Ranking nanobody variants against a Phytophthora protein

The target is the No apical meristem-associated C-terminal domain-containing protein from Phytophthora.

Target sequence: MEGQRVDTIRSLKFDGKNFLAYKEGLKAALRARKCWKILIGRETKPEKDGTRATKQKRKEYRNKVLLLNDILTNTLDDGTRVRLAHLKNPQAKWAALVDDFEKKSFASGGDPAGINTNA

Starting nanobody, numbered sequentially along the chain: EVQLVESGGGVVQPGRSLRLSCAASGFKLRTYHMHWVRQAPGKGLEWIGNIFYDGDTNYNPSLKSLVTISRDDSTNTLYLQMNSLRAEDTAIYYCARPPRPLRLSAYNPNGLAYWGKGTLVTVSS

This is the structural model for those sequences.
Amino acid sequence: MEGQRVDTIRSLKFDGKNFLAYKEGLKAALRARKCWKILIGRETKPEKDGTRATKQKRKEYRNKVLLLNDILTNTLDDGTRVRLAHLKNPQAKWAALVDDFEKKSFASGGDPAGINTNA
Amino acid sequence: EVQLVESGGGVVQPGRSLRLSCAASGFKLRTYHMHWVRQAPGKGLEWIGNIFYDGDTNYNPSLKSLVTISRDDSTNTLYLQMNSLRAEDTAIYYCARPPRPLRLSAYNPNGLAYWGKGTLVTVSS
Repeated sequence: MEGQRVDTIRSLKFDGKNFLAYKEGLKAALRARKCWKILIGRETKPEKDGTRATKQKRKEYRNKVLLLNDILTNTLDDGTRVRLAHLKNPQAKWAALVDDFEKKSFASGGDPAGINTNA
Repeated sequence: EVQLVESGGGVVQPGRSLRLSCAASGFKLRTYHMHWVRQAPGKGLEWIGNIFYDGDTNYNPSLKSLVTISRDDSTNTLYLQMNSLRAEDTAIYYCARPPRPLRLSAYNPNGLAYWGKGTLVTVSS
């Protein structure tokens, strides 16, 4: 029997229809990697204070952001990945997914998240 | 275009309660961490609290027992409930949005990109 090599991330796939199951799996996997709060914007990049300790924490934060983008890229279906490709940061991608798929639709086609924020 | 329109302000007696509304257009509240901020006459901005995109709230410790933030996603409206109002609660009240979805923008008002015009609350007998 093949051993349990399944990384929860490697088996996690959004197919366009399974958002609740995808979200629960993603949340569990990202909590294990201390990335969930970053994805949902509850943990922020530490402010500069000139110390080496803060510089190191800021580097760790940036690395977690890179990991978040990689995980989203590898767990989304091709159509969704392409549709979200213009959104550079993972928080914007997650906001778009939540807006498109989590709301109970009394009318399908609610507006996407990410309306221009640099006005 | 992004707009935030506060309403529900006015003159109220001390000890009364008041609910302020913030109608949002041009974006969905459910994808942002939204904030309430106030400014008393002649004072700086004071952060009241925020509601995270998932509905959890966080409050300025000095105001925590007096305020409640909530949101109705079906009407895209943010609320601030204020109880036991005092004269020192006289201020212009603003709702404010960070520059990007799911961005906290820290609890410093300088990180908030879009503001309403505000609604004045005057607490006096």

Every structure here, and every rise or fall in binding, is a computational estimate rather than a measurement.

What does G26M/F52D/Y53W do to the nanobody, changing its CDR1 and CDR2 loops?

Result: The mutant is predicted to bind far more weakly than its parent, the starting design. In the parent, binder F52 rests against target R42, while Y53 touches target I40 and hydrogen-bonds to W94. G26 has no stable contact. Aspartate removes a flat surface and tryptophan adds bulk, either of which could spoil the fit. The mutant has no reliable pose, so its contacts are unknown.

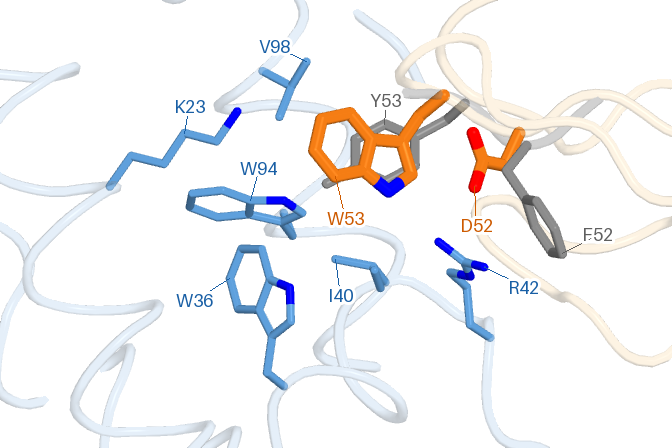
F52D/Y53W is overlaid on the parent's pose near target I40, R42 and W94, with old side chains gray, new ones orange and target residues blue. Here and below, any dashes link polar atoms that lie close in one sampled model; only those that persist from model to model count as bonds in the text.

How does H33T/F52D/R97Q, with a mutation in each CDR, compare?

Result: Computed binding drops sharply, and no clear pose emerges. The parent's H33 hydrogen-bonds to the backbone of target I40 and touches G41, a distance threonine may be too short to span. The ring against target R42 is also lost again, while binder R97 has no lasting contact to lose.

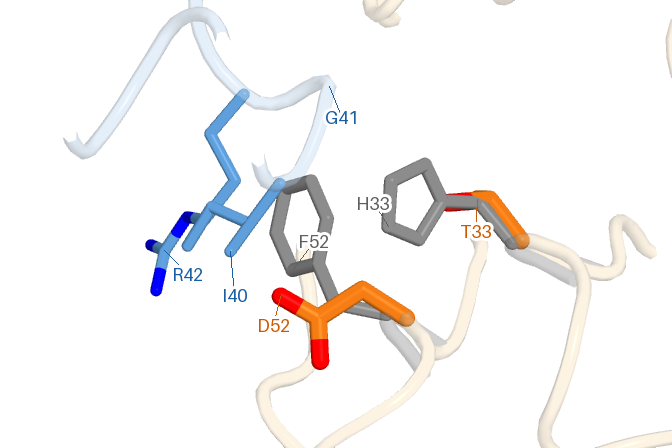
H33T/F52D is shown on the parent's pose beside target I40, G41 and R42.

What about different side chains at two of those positions, H33L/R97Y?

Result: This mutant ranks far lower and cannot be placed with confidence. Binder F52 is intact this time, but leucine's side chain cannot replace histidine's hydrogen bond to target I40. That is a plausible cause, though R97Y may contribute.

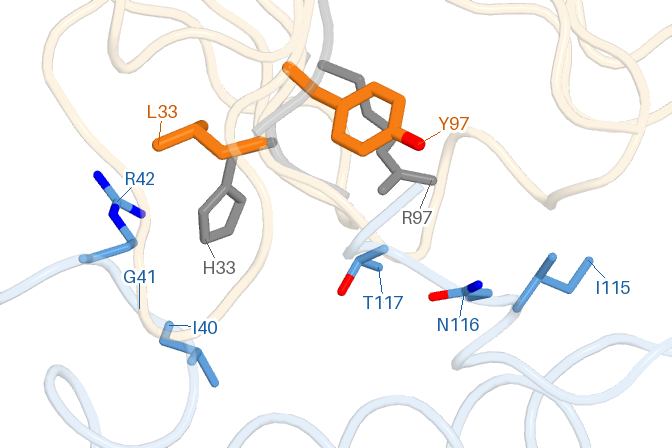
H33L/R97Y appears on the parent's pose with target I40, G41, R42 and I115.

What happens with F27S/D56N, in CDR1 and CDR2?

Result: Predicted binding is much weaker, with no dependable pose. Binder D56 forms a salt bridge with target R42 in the parent, and asparagine keeps the shape but removes the charge. F27 has no steady partner on the target, although its ring might support CDR1 from within.

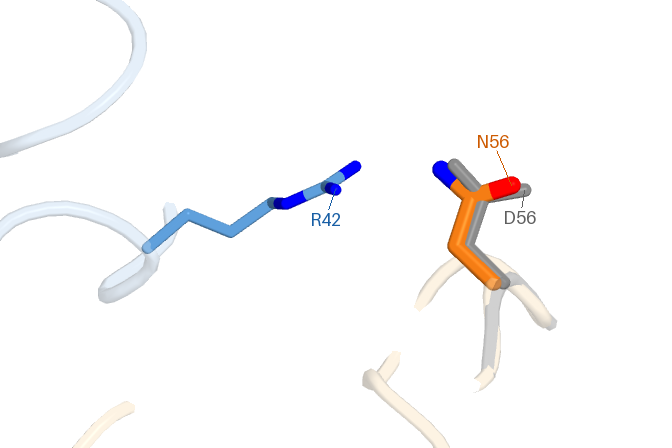
D56N is drawn on the parent's pose next to target R42.

How does the binder respond to R97L/Y114P, at the two ends of CDR3?

Result: Computed binding goes down steeply and the pose becomes uncertain. Neither original residue consistently touches the target, so contacts do not explain the loss. Proline restricts the backbone and leucine removes a charge, which could change how the loop sits.

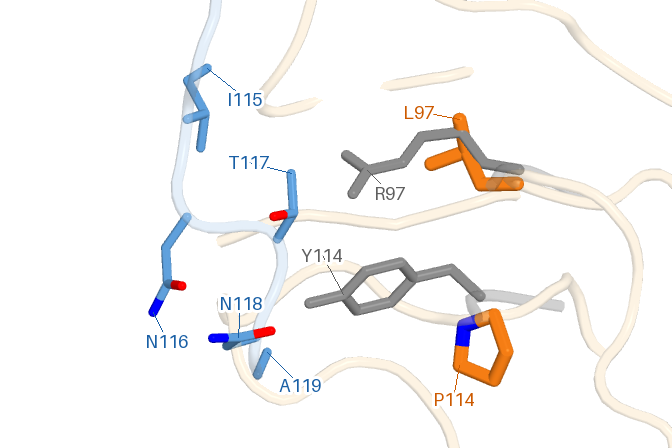
R97L/Y114P is placed on the parent's pose with target I115 through A119.

What is the effect of P101D/L102V/Y114I, all in CDR3?

Result: The mutant is predicted to bind much more weakly and lacks a convincing pose. The parent's P101 lies against target A95, and L102 nestles among target I40, Q91, W94 and A95. This largely nonpolar, helical patch may suit neither aspartate's charge nor valine's shorter reach. Y114I, at a position without stable contact, could also play a part.

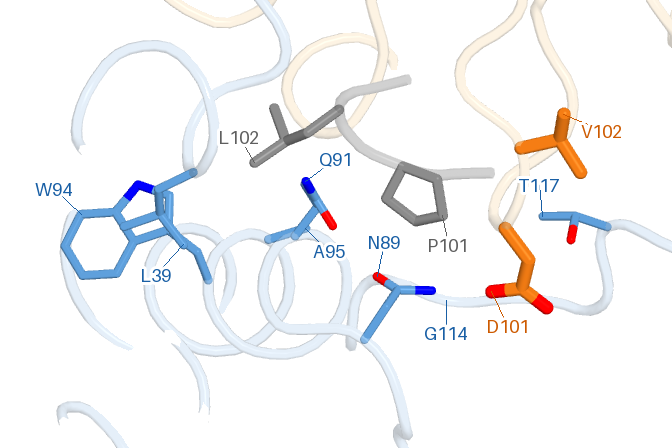
P101D/L102V is overlaid on the parent's pose near target Q91, W94 and A95.

Where does T31P/Y32R, a neighboring pair in CDR1, rank?

Result: It ranks far lower, with no settled pose, so the starting design remains the parent. Binder T31 touches target A95 and D99 there, while Y32 makes no persistent contact. Proline could distort the loop, as could replacing an aromatic ring with a flexible, charged chain.

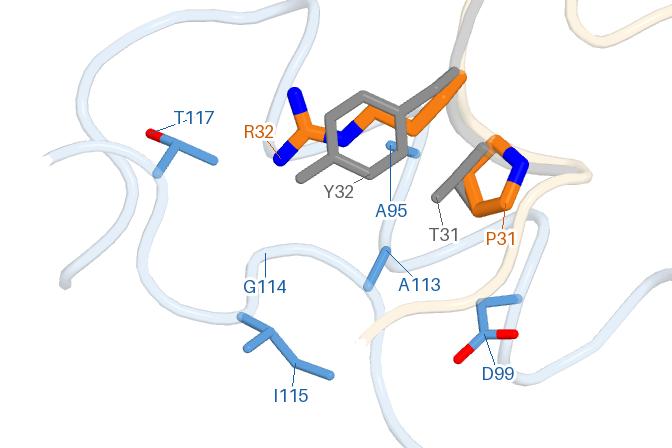
T31P/Y32R is shown on the parent's pose near target A95 and D99.

What does K28F/L104N do, pairing changes in CDR1 and CDR3?

Result: Predicted binding is stronger, and this mutant becomes the parent. Binder position 28 trades a salt bridge with target D99 for packing against K103 and I115. Position 104 trades packing against target T44 for a hydrogen bond to the R42 backbone. Both make chemical sense: a ring can lie along lysine's carbon chain, and an amide suits exposed loop backbone.

The pose also shifts. Binder T31 leaves target A95 and meets V98, Y53 switches its hydrogen bond from target W94 to K23, and H33 loses touch with target G41. The gain cannot be assigned to either mutation alone.

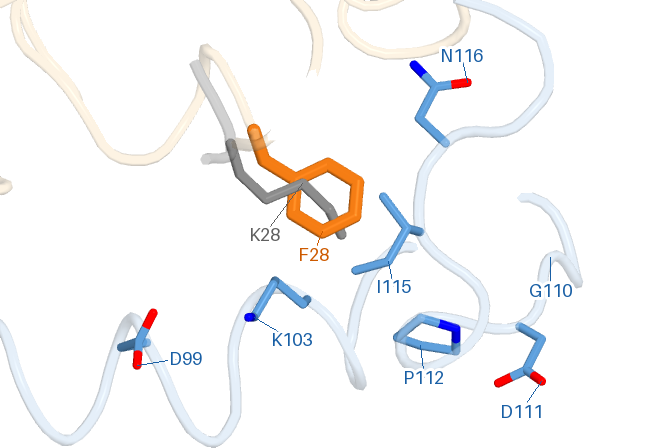
K28F is shown with target D99, K103 and I115.

How does T31V/H33S/N104E fare on this parent?

Result: Computed binding falls a long way, leaving no trustworthy pose. The parent's H33 and N104 hydrogen-bond to the target backbone at I40 and R42. Serine may be too short for the first bond, and glutamate, longer and charged, cannot donate a hydrogen bond as asparagine can. T31V looks milder beside the nonpolar target V98, but is not tested alone.

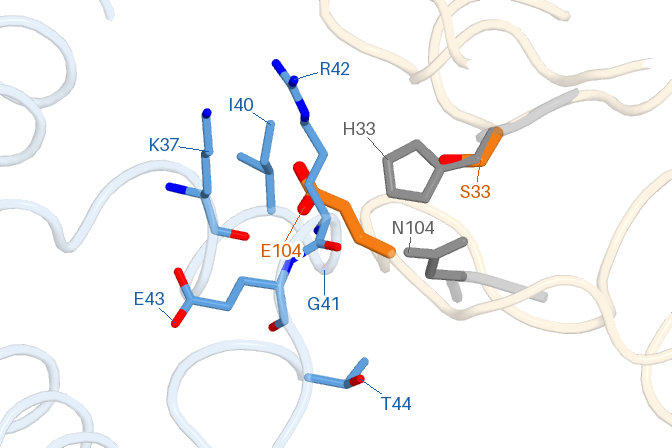
H33S/N104E appears on the parent's pose along target I40 through T44.

What follows from L102F/Y107G in CDR3?

Result: The mutant is predicted to bind more tightly, and both mutations are carried forward. Binder F102 keeps leucine's contacts with target I40, W94 and A95 and also reaches Q91, suggesting that the larger ring fills this patch better. Position 107 has no stable contact before or after. As the pose adjusts, binder P101 picks up target A95 and Y53 stops packing against target E102.

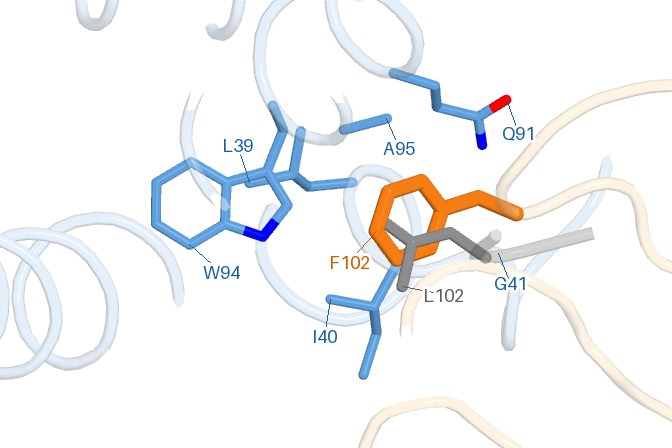
L102F is shown among target I40, Q91, W94 and A95.

What about F52W/Y53V, back in CDR2?

Result: Computed binding goes up, making this the parent. Binder W52 stays against target R42, offering a broader ring to arginine's flat, charged end. V53 keeps only target I40, giving up tyrosine's hydrogen bonds to K23 and E102 and its packing with W36 and V98. Elsewhere, binder N104 recovers its hydrogen bond to the target R42 backbone. Tyrosine's extra contacts appear dispensable here, though W52 might be compensating for their loss.

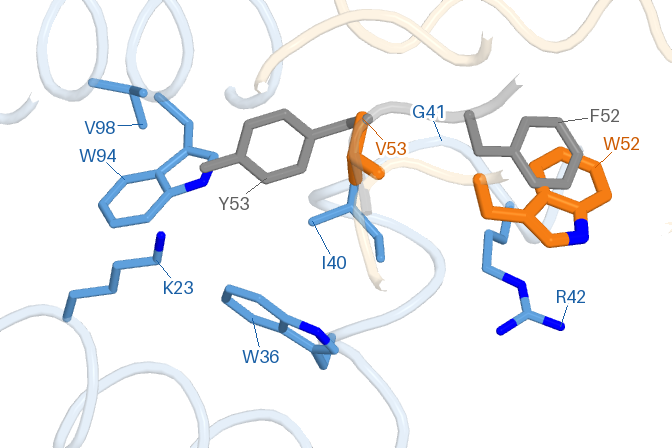
F52W/Y53V is drawn with target K23, W36, I40, R42 and V98.

How does R30T/T31H/P101M, spanning CDR1 and CDR3, compare?

Result: It ranks higher and takes over as the parent. In a shifted pose, binder H31 keeps the contact with target V98 and adds a hydrogen bond to the E102 backbone. Binder M101 reaches target D99 as well as A95. T30 has no lasting contact, whereas arginine lay against target V98, E102 and F106. The longer side chains at 31 and 101 may outweigh that loss by covering more of the target helix.

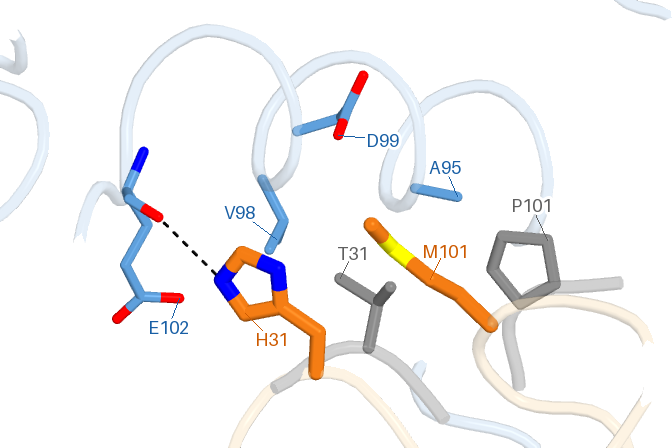
T31H/P101M is shown beside target A95, V98, D99 and E102.

What happens with W52Q/M101T, in CDR2 and CDR3?

Result: Predicted binding is far weaker, and the pose is unresolved. Glutamine removes the ring lying on target R42, while threonine shortens the side chain that spans target A95 and D99. Both replace a sizeable packing surface with a smaller, more polar one, which probably accounts for the drop.

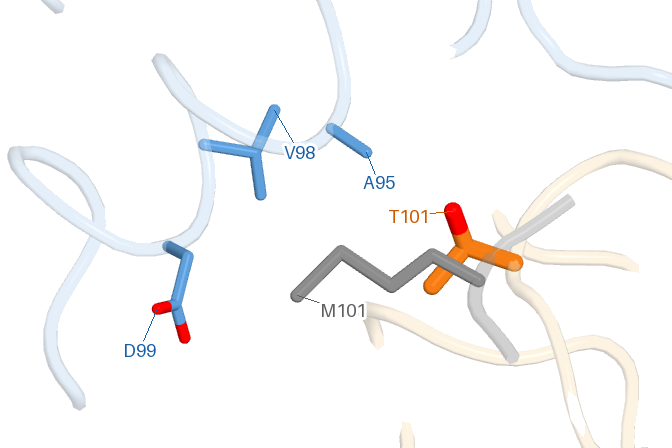
M101T is overlaid on the parent's pose near target A95, V98 and D99.

How does D56T/N104Q affect those same loops?

Result: The mutant ranks much lower and has no reliable placement. Threonine cannot reproduce the salt bridge from binder D56 to target R42. The parent's N104 now hydrogen-bonds to the backbone of target G41 and R42 and touches T44, so glutamine's extra carbon could push the amide out of position.

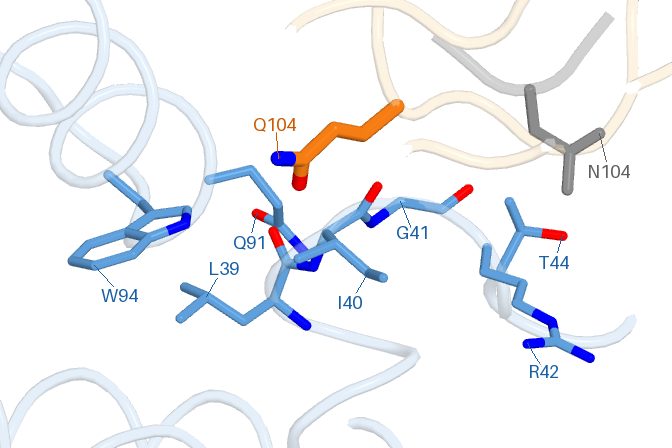
N104Q appears on the parent's pose beside target G41, R42 and T44.

What does H31I/D56S/F102M do, with a change in every CDR?

Result: Computed binding goes down sharply, with no clear pose, and the parent stays. Isoleucine's side chain cannot make histidine's hydrogen bond to target E102, serine lacks the charge to pair with target R42, and methionine removes the ring against target I40, W94 and A95. Any of these could be responsible.

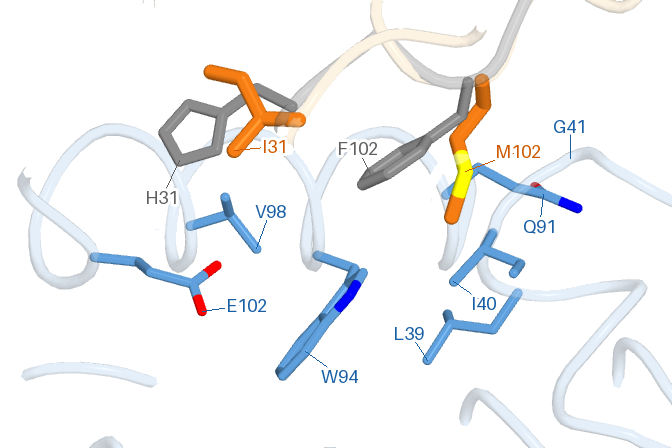
H31I/F102M is drawn on the parent's pose with target I40, W94, V98 and E102.

The best design overall carries K28F/R30T/T31H/F52W/Y53V/P101M/L102F/L104N/Y107G. It is predicted to bind far more tightly than the start, through a confidently modelled interface.

Final sequence: EVQLVESGGGVVQPGRSLRLSCAASGFFLTHYHMHWVRQAPGKGLEWIGNIWVDGDTNYNPSLKSLVTISRDDSTNTLYLQMNSLRAEDTAIYYCARPPRMFRNSAGNPNGLAYWGKGTLVTVSS

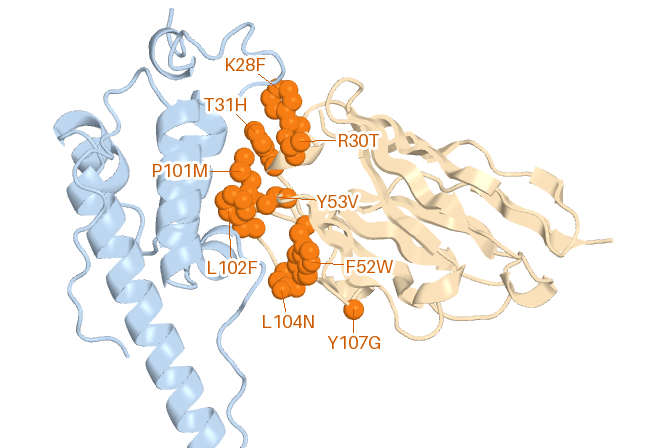
The final complex shows the target in pale blue and the binder in pale orange, with side chains that differ from the start as orange spheres.

Around target I40 to T44, the predictions favor an aromatic ring at binder position 52 against R42, with aspartates at 54 and 56 forming salt bridges to that arginine. They also favor well-placed hydrogen-bonding groups for the target backbone, binder H33 and N104. Alongside W52, a compact valine suffices at 53.

On the target's helical face, they favor a large hydrophobic residue, binder F102, against I40, W94 and A95, with binder M101 along A95 and D99. Binder H31 packs and hydrogen-bonds at target V98 and E102, and F28 extends the interface to target K103 and K104.

The predictions argue against neutralizing binder D56, replacing H33, removing the ring at 52, lengthening N104, or putting short polar residues at 101. The ends of CDR3 also deserve caution despite lacking steady contacts. Since every mutant combines mutations, each of these preferences is an inference from the series.